Scientist: The target is the growth inhibitor PemK from Rhizobiaceae: MIRIERGSIYTVTAKGAYTGKPRPAIVLQTADLRLESIIVLPLTTDSVEESIVRVGIPPSASNGLRILSYAMCDKISTVPVANLKEKIGRIDDLELKKIEAALLTVLGFSD

The starting minibinder is: MNFIPGFDLDAMTDDELMNLFLLLLVKIIDERDKAPSPAVEARIRAYKADGQIVLNEMRRRAAQQ

Modelled complex:
């Protein structure tokens, strides 16, 4: 059984009239191949793209990013598994914990 | 829980709890994108209440480790 692991970064195709270019996103759940959809968090390098809560992810050999990127925690969404294209790396547990804390902030949960 | 009667958190694995929590977060974000209405606000409150229950259980399990 092939599984998609939490913290993996995949390129993901967005749907819409002007897109066909994949964008990197962090997969937030472990998923079996049987799932039709998966929960992801898009990454951006664009300092002007609107998001309320961002977590900076410096590039590393393990995560496969080429420059400083930002996880847009207020843009969490479900995408079809078929839209995941290329695995480029995986973020570490410390970065996952920072993202989890930021998600709680976005949605007003308390510790 | 408000939304799924008979749901048994004790029977869920840590991964299942995390997946449920993440799904509740997505539902809250999706509702925030809709035009405000009493129905939208009620669903947000229900998802947040369920999310807090799931979060508390995840934290309880983390404290046992």
């Amino acid at each position: 059984m092939i599984r998609i692991e939490r913290g993996s970064i995949y390129t993901v195709t967005a749907k819409g009239a002007y897109t066909g270019k994949p964008r990197p996103a962090i997969v937030l759940q472990t998923a079996d191949l049987r799932l039709e959809s998966i929960i992801v968090l898009p990454l951006t390098t664009d300092s002007v793209e609107e998001s309320i809560v961002r977590v900076g992810i410096p590039p590393s050999a393990s995560n496969g990013l080429r420059i400083l990127s930002y996880a847009m925690c207020d843009k969490i969404s479900t995408v079809p598994v078929a839209n995941l294209k290329e695995k480029i790396g995986r973020i570490d547990d410390l970065e996952l914990k920072k993202i989890e804390a930021a998600l709680l902030t976005v949605l007003g949960f308390s510790d | 829980m408000n939304f799924i009667p008979g749901f048994d958190l004790d029977a869920m694995t840590d991964d299942e709890l995390m997946n449920l929590f993440l799904l509740l977060l997505v539902k809250i974000i999706d509702e925030r994108d809709k035009a405000p209405s009493p129905a939208v606000e009620a669903r947000i409150r229900a998802y947040k209440a369920d999310g807090q229950i799931v979060l508390n259980e995840m934290r309880r399990r983390a404290a046992q480790q």

Colleague: All structures and binding effects here are model predictions, and experiments might show something different.

Scientist: What do L23V and R32K do, in the binder's first helix?

Colleague: Predicted binding stays about level, so the start remains the incumbent. Either side chain at 23 only grazes target I39. The shorter lysine loses R32's hydrogen bond to the backbone of target V106, but binder N19 and R59 gain hydrogen bonds, which may compensate.

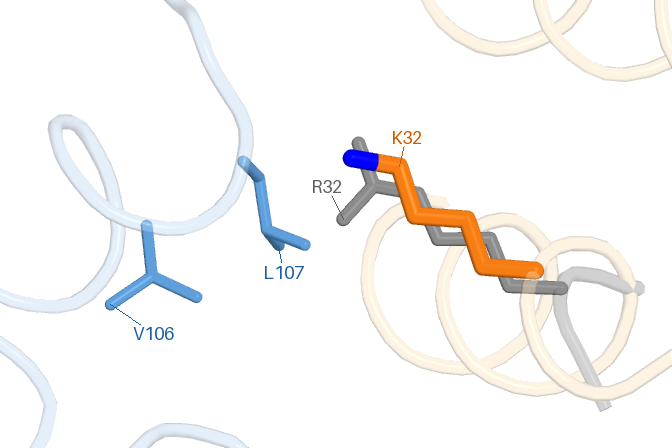
R32K beside target V106 and L107, with the old side chain gray, the new one orange and target residues blue. These views use one predicted model apiece and draw its polar contacts as dashes; a bond that most other predictions lack is treated as absent in the text.

Scientist: And M18P with I28E, in the same helix?

Colleague: That mutant is predicted to weaken binding. Proline gives up M18's packing on target R6, and it tends to disrupt helices. Glutamate keeps I28's contact with target L107 but loses F109, and its charge probably suits that greasy surface poorly.

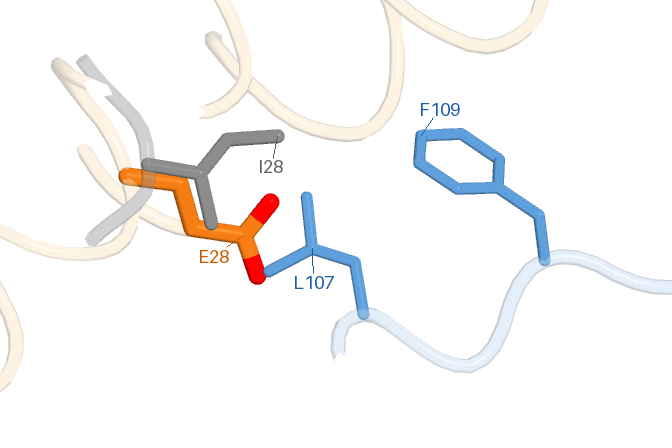
I28E with target L107 and F109.

Scientist: How about D15G and L23I, plus L55D in the second helix?

Colleague: Binding is predicted to weaken, and the binder has no reliable placement. Its D15 and L23 hardly touch the target, whereas L55 rests on target L104 and F109. Burying an aspartate there is the likeliest cost, though the three changes cannot be separated.

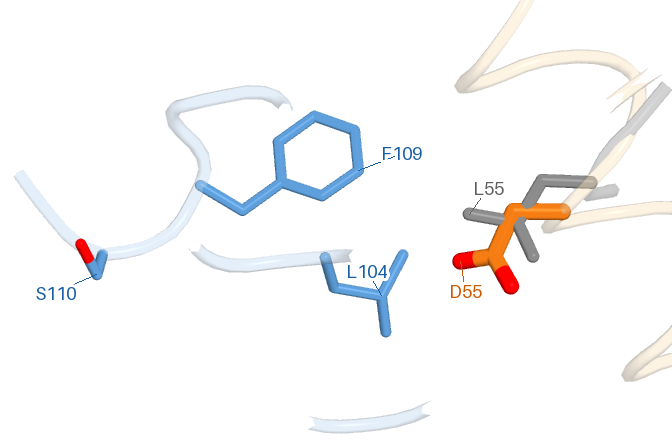
L55D with target L104, F109 and S110.

Scientist: What about N19T and I29L, in the first helix?

Colleague: They leave predicted binding essentially unchanged. Threonine lies against target Q29 as asparagine does. Leucine keeps target L107 and trades I76 for D74, so a similar hydrophobic side chain seems acceptable at 29.

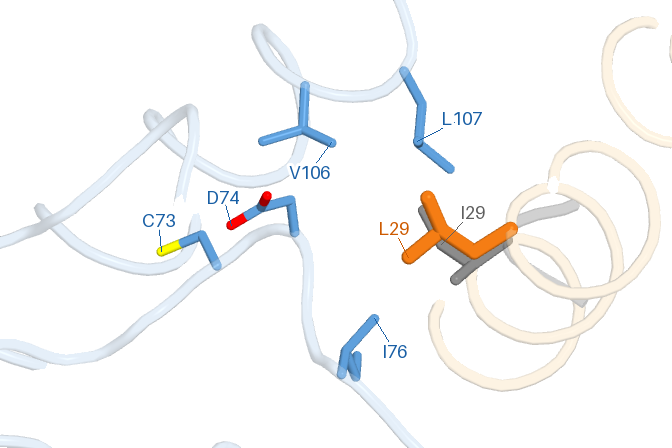
I29L with target D74, I76 and L107.

Scientist: Suppose the mutations are F21H and L22E, midway along that helix.

Colleague: The pair is predicted to weaken binding sharply, leaving no trustworthy bound arrangement. In the incumbent, F21 covers target L104 and F109, while L22 meets target L28 and I39. Polar replacements plausibly spoil the water-excluding fit on both patches.

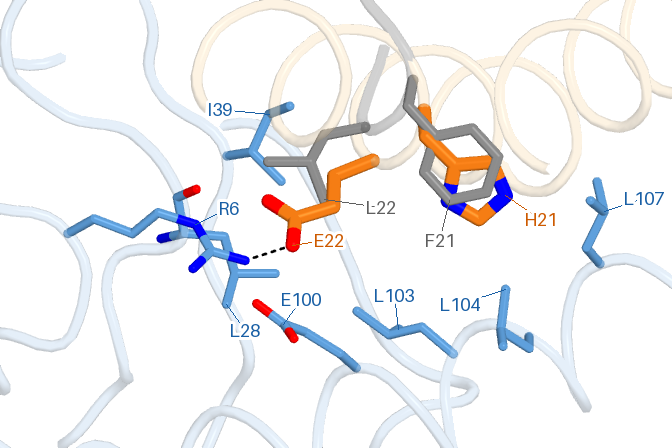
L22E and F21H with target L28, I39 and L104.

Scientist: And L22K, with Q52M and L55F in the second helix?

Colleague: A large loss of binding is predicted, and the docking is uncertain. Lysine would bring charge to target L28 and I39. The other two mutations reshape the binder's contact with target F109, where a bulkier residue 55 might crowd the fit.

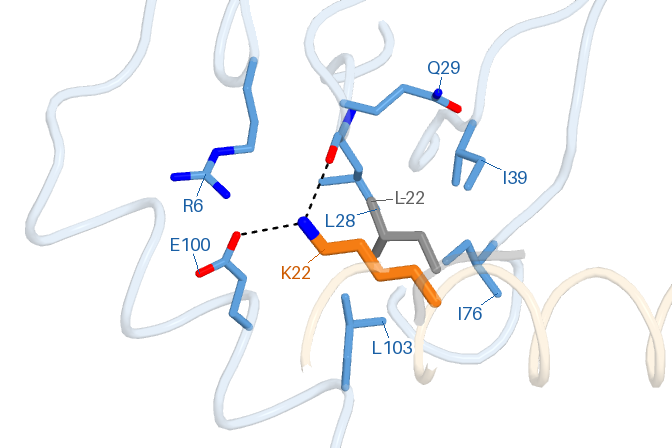
L22K with target L28 and I39.

Scientist: How do M18W and Q52I fare?

Colleague: Predicted binding hardly moves. Tryptophan keeps target R6, adds packing on E100 and L103, and hydrogen-bonds to the target's L28 backbone. However, isoleucine loses Q52's contact with target F109, and binder R59 loses its salt bridge to target D111. Gains and losses may cancel.

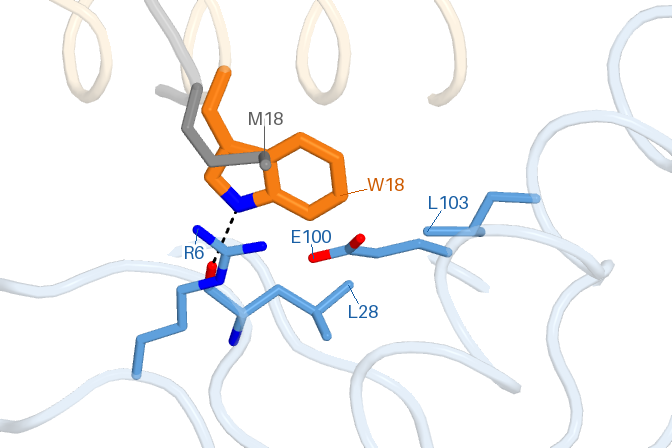
M18W with target R6, L28, E100 and L103.

Scientist: What happens with L25F and V26T, in the first helix?

Colleague: Together they are predicted to weaken binding. Phenylalanine keeps target L103 and L107 and reaches I76 and V106, but loses F109. The more polar threonine retains target I39 while dropping I76 and S77. Binder L22 and I28 also lose contacts, suggesting that the added bulk may unseat the helix.

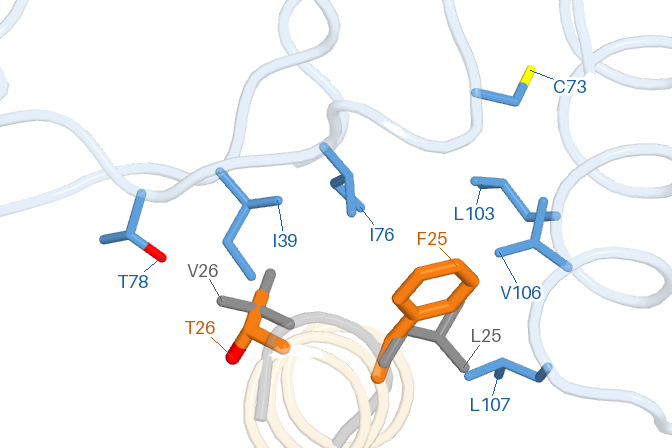
L25F and V26T with target I39, I76, L103 and L107.

Scientist: And N19W with F21I?

Colleague: Weaker binding is the prediction. Tryptophan packs only on target Q29, as asparagine already does. Isoleucine holds target L104 but misses F109, which binder L25 also loses. I infer that the aromatic ring at 21 helps secure F109.

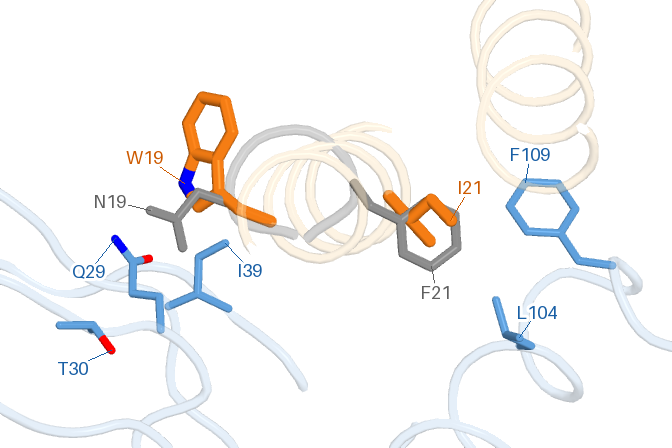
N19W and F21I with target Q29, L104 and F109.

Scientist: What about V26L, R32L and L55W?

Colleague: These are predicted to weaken binding severely, with no dependable pose. Binder V26 fits against target I39, I76 and S77, and binder L55 against target L104 and F109, so larger replacements may crowd those sites. Leucine also cannot make R32's side-chain hydrogen bond.

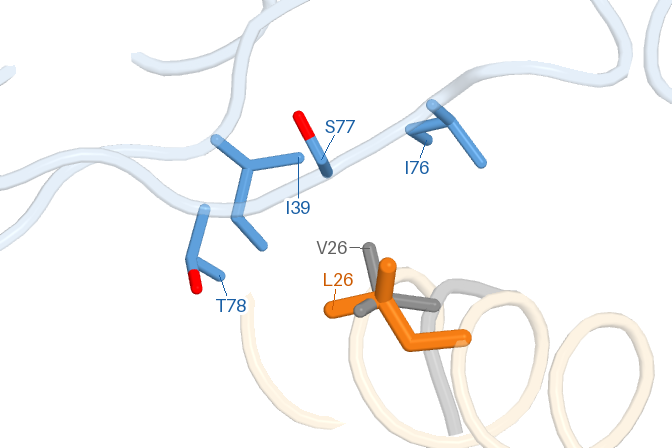
V26L with target I39, I76, S77 and T78.

Scientist: And R32L alongside D15A and N19Q, all in the first helix?

Colleague: There is no appreciable change in predicted binding. Alanine loses a faint contact with target R3, glutamine only brushes target Q29, and leucine drops the bond to target V106. That bond looks dispensable, which shifts suspicion in the previous mutant toward V26L or L55W.

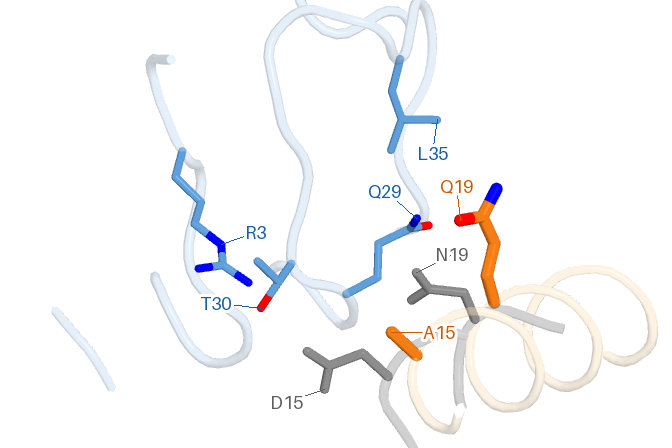
N19Q and D15A with target R3, Q29 and L35.

Scientist: How about L22I, R32P and R59K?

Colleague: Predicted binding weakens greatly, and the complex has no convincing arrangement. Isoleucine branches closer to the backbone and may fit target L28 and I39 poorly. Proline could distort the first helix, and lysine alters the second helix's partner for target D111. Any of these could contribute.

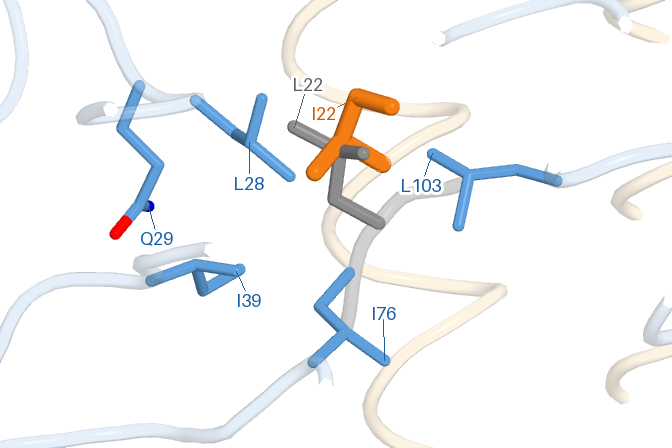
L22I with target L28 and I39.

Scientist: What do L25G and Q52R give?

Colleague: This mutant is predicted to strengthen binding and becomes the incumbent. Glycine surrenders L25's packing on target L103, L107 and F109, yet binder F21 now reaches target L107 and binder V26 reaches target T78. Arginine stays on target F109 and brings positive charge toward acidic D111. Removing bulk may let the helix settle differently, but the contacts don't establish which mutation helps.

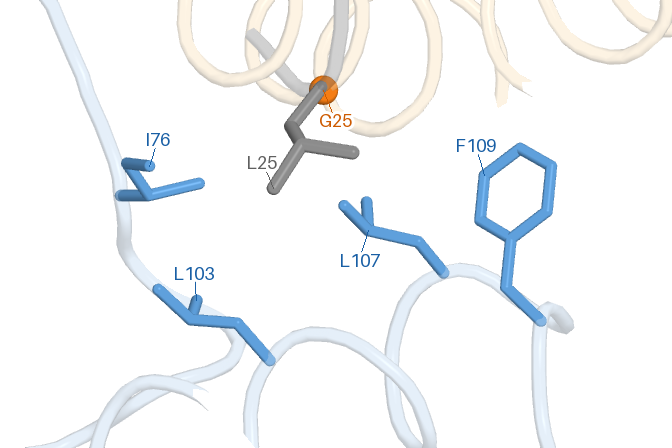
L25G with target I76, L103, L107 and F109.

Scientist: On that background, what about P5R in the opening loop, with M18K and N19D?

Colleague: They are predicted to strengthen binding further, and all three carry into the new incumbent. Residue 5 has no lasting target contact either way. K18 keeps packing on target R6, despite their like charges, and forms a salt bridge with target E100. D19 retains target Q29, hydrogen-bonds to the target's T30 backbone and pairs with R6, as binder D15 now does. This charge network is the likely benefit.

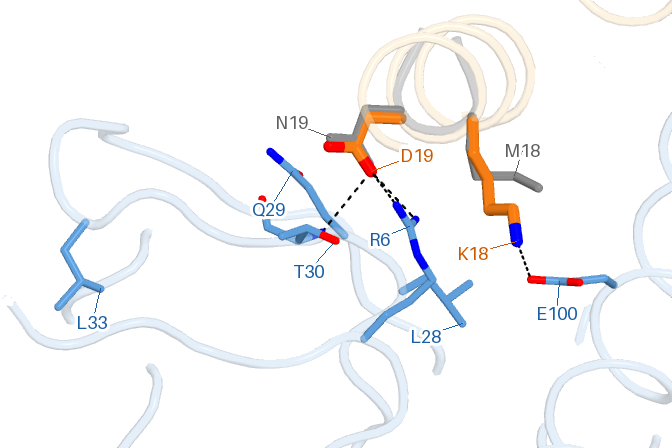
N19D and M18K with target R6, Q29, T30 and E100.

Scientist: And D19T, I29L and L55V?

Colleague: Against the new incumbent, binding is predicted to weaken. Threonine loses the bonds to target R6 and T30, while the smaller valine keeps target F109 but loses L104. Leucine again trades away target I76. Since an earlier mutant tolerates I29L, the other two losses seem likelier causes.

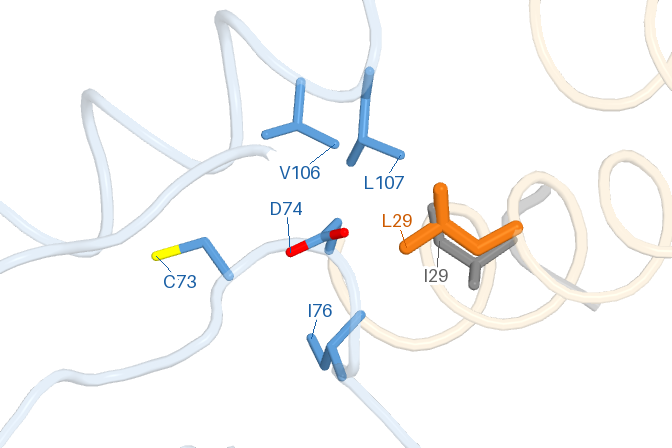
I29L with target D74, I76, V106 and L107.

Scientist: What about D15E, L23K and R59M?

Colleague: The trio is predicted to weaken binding. Glutamate preserves the salt bridge to target R6, but the backbone hydrogen bond disappears. Lysine only skims target I39. Uncharged methionine loses the salt bridge to target D111, so the cost may come from both ends of the interface.

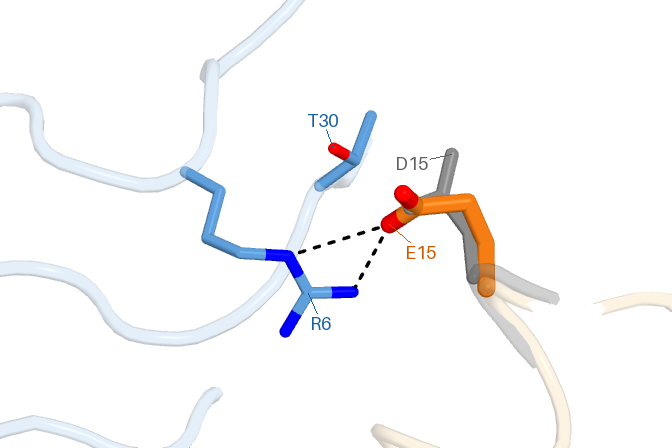
D15E with target R6 and T30.

Scientist: Which design comes out best overall?

Colleague: The one carrying P5R, M18K, N19D, L25G and Q52R. It has a confidently modelled interface and is predicted to bind much more strongly than the start: MNFIRGFDLDAMTDDELKDLFLLLGVKIIDERDKAPSPAVEARIRAYKADGRIVLNEMRRRAAQQ

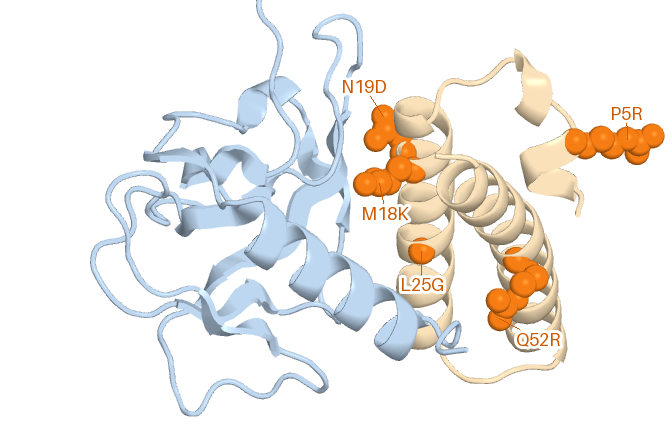
The whole final complex, with the target pale blue, the binder pale orange and side chains that differ from the start as orange spheres.

Scientist: So what does this target want from a binder?

Colleague: The predictions favor a closely fitted hydrophobic center. Binder F21 and L55 cover target L104 and F109, and binder L22 meets target L28 and I39. Compact V26 sits on target I76 through T78, while binder I28 and I29 cover target L107. Position 25 can be as small as glycine, at least alongside R52.

Around that center, they favor complementary charges: binder D15 and D19 for target R6, binder K18 for target E100, and binder R52 and R59 for target D111. Binder positions 23 and 32 look more forgiving.

They disfavor polar or charged residues in the center, extra bulk at 25, 26 or 55, proline in the first helix, and loss of the flanking salt bridges. Because every mutant combines changes, these preferences for individual positions remain inferences.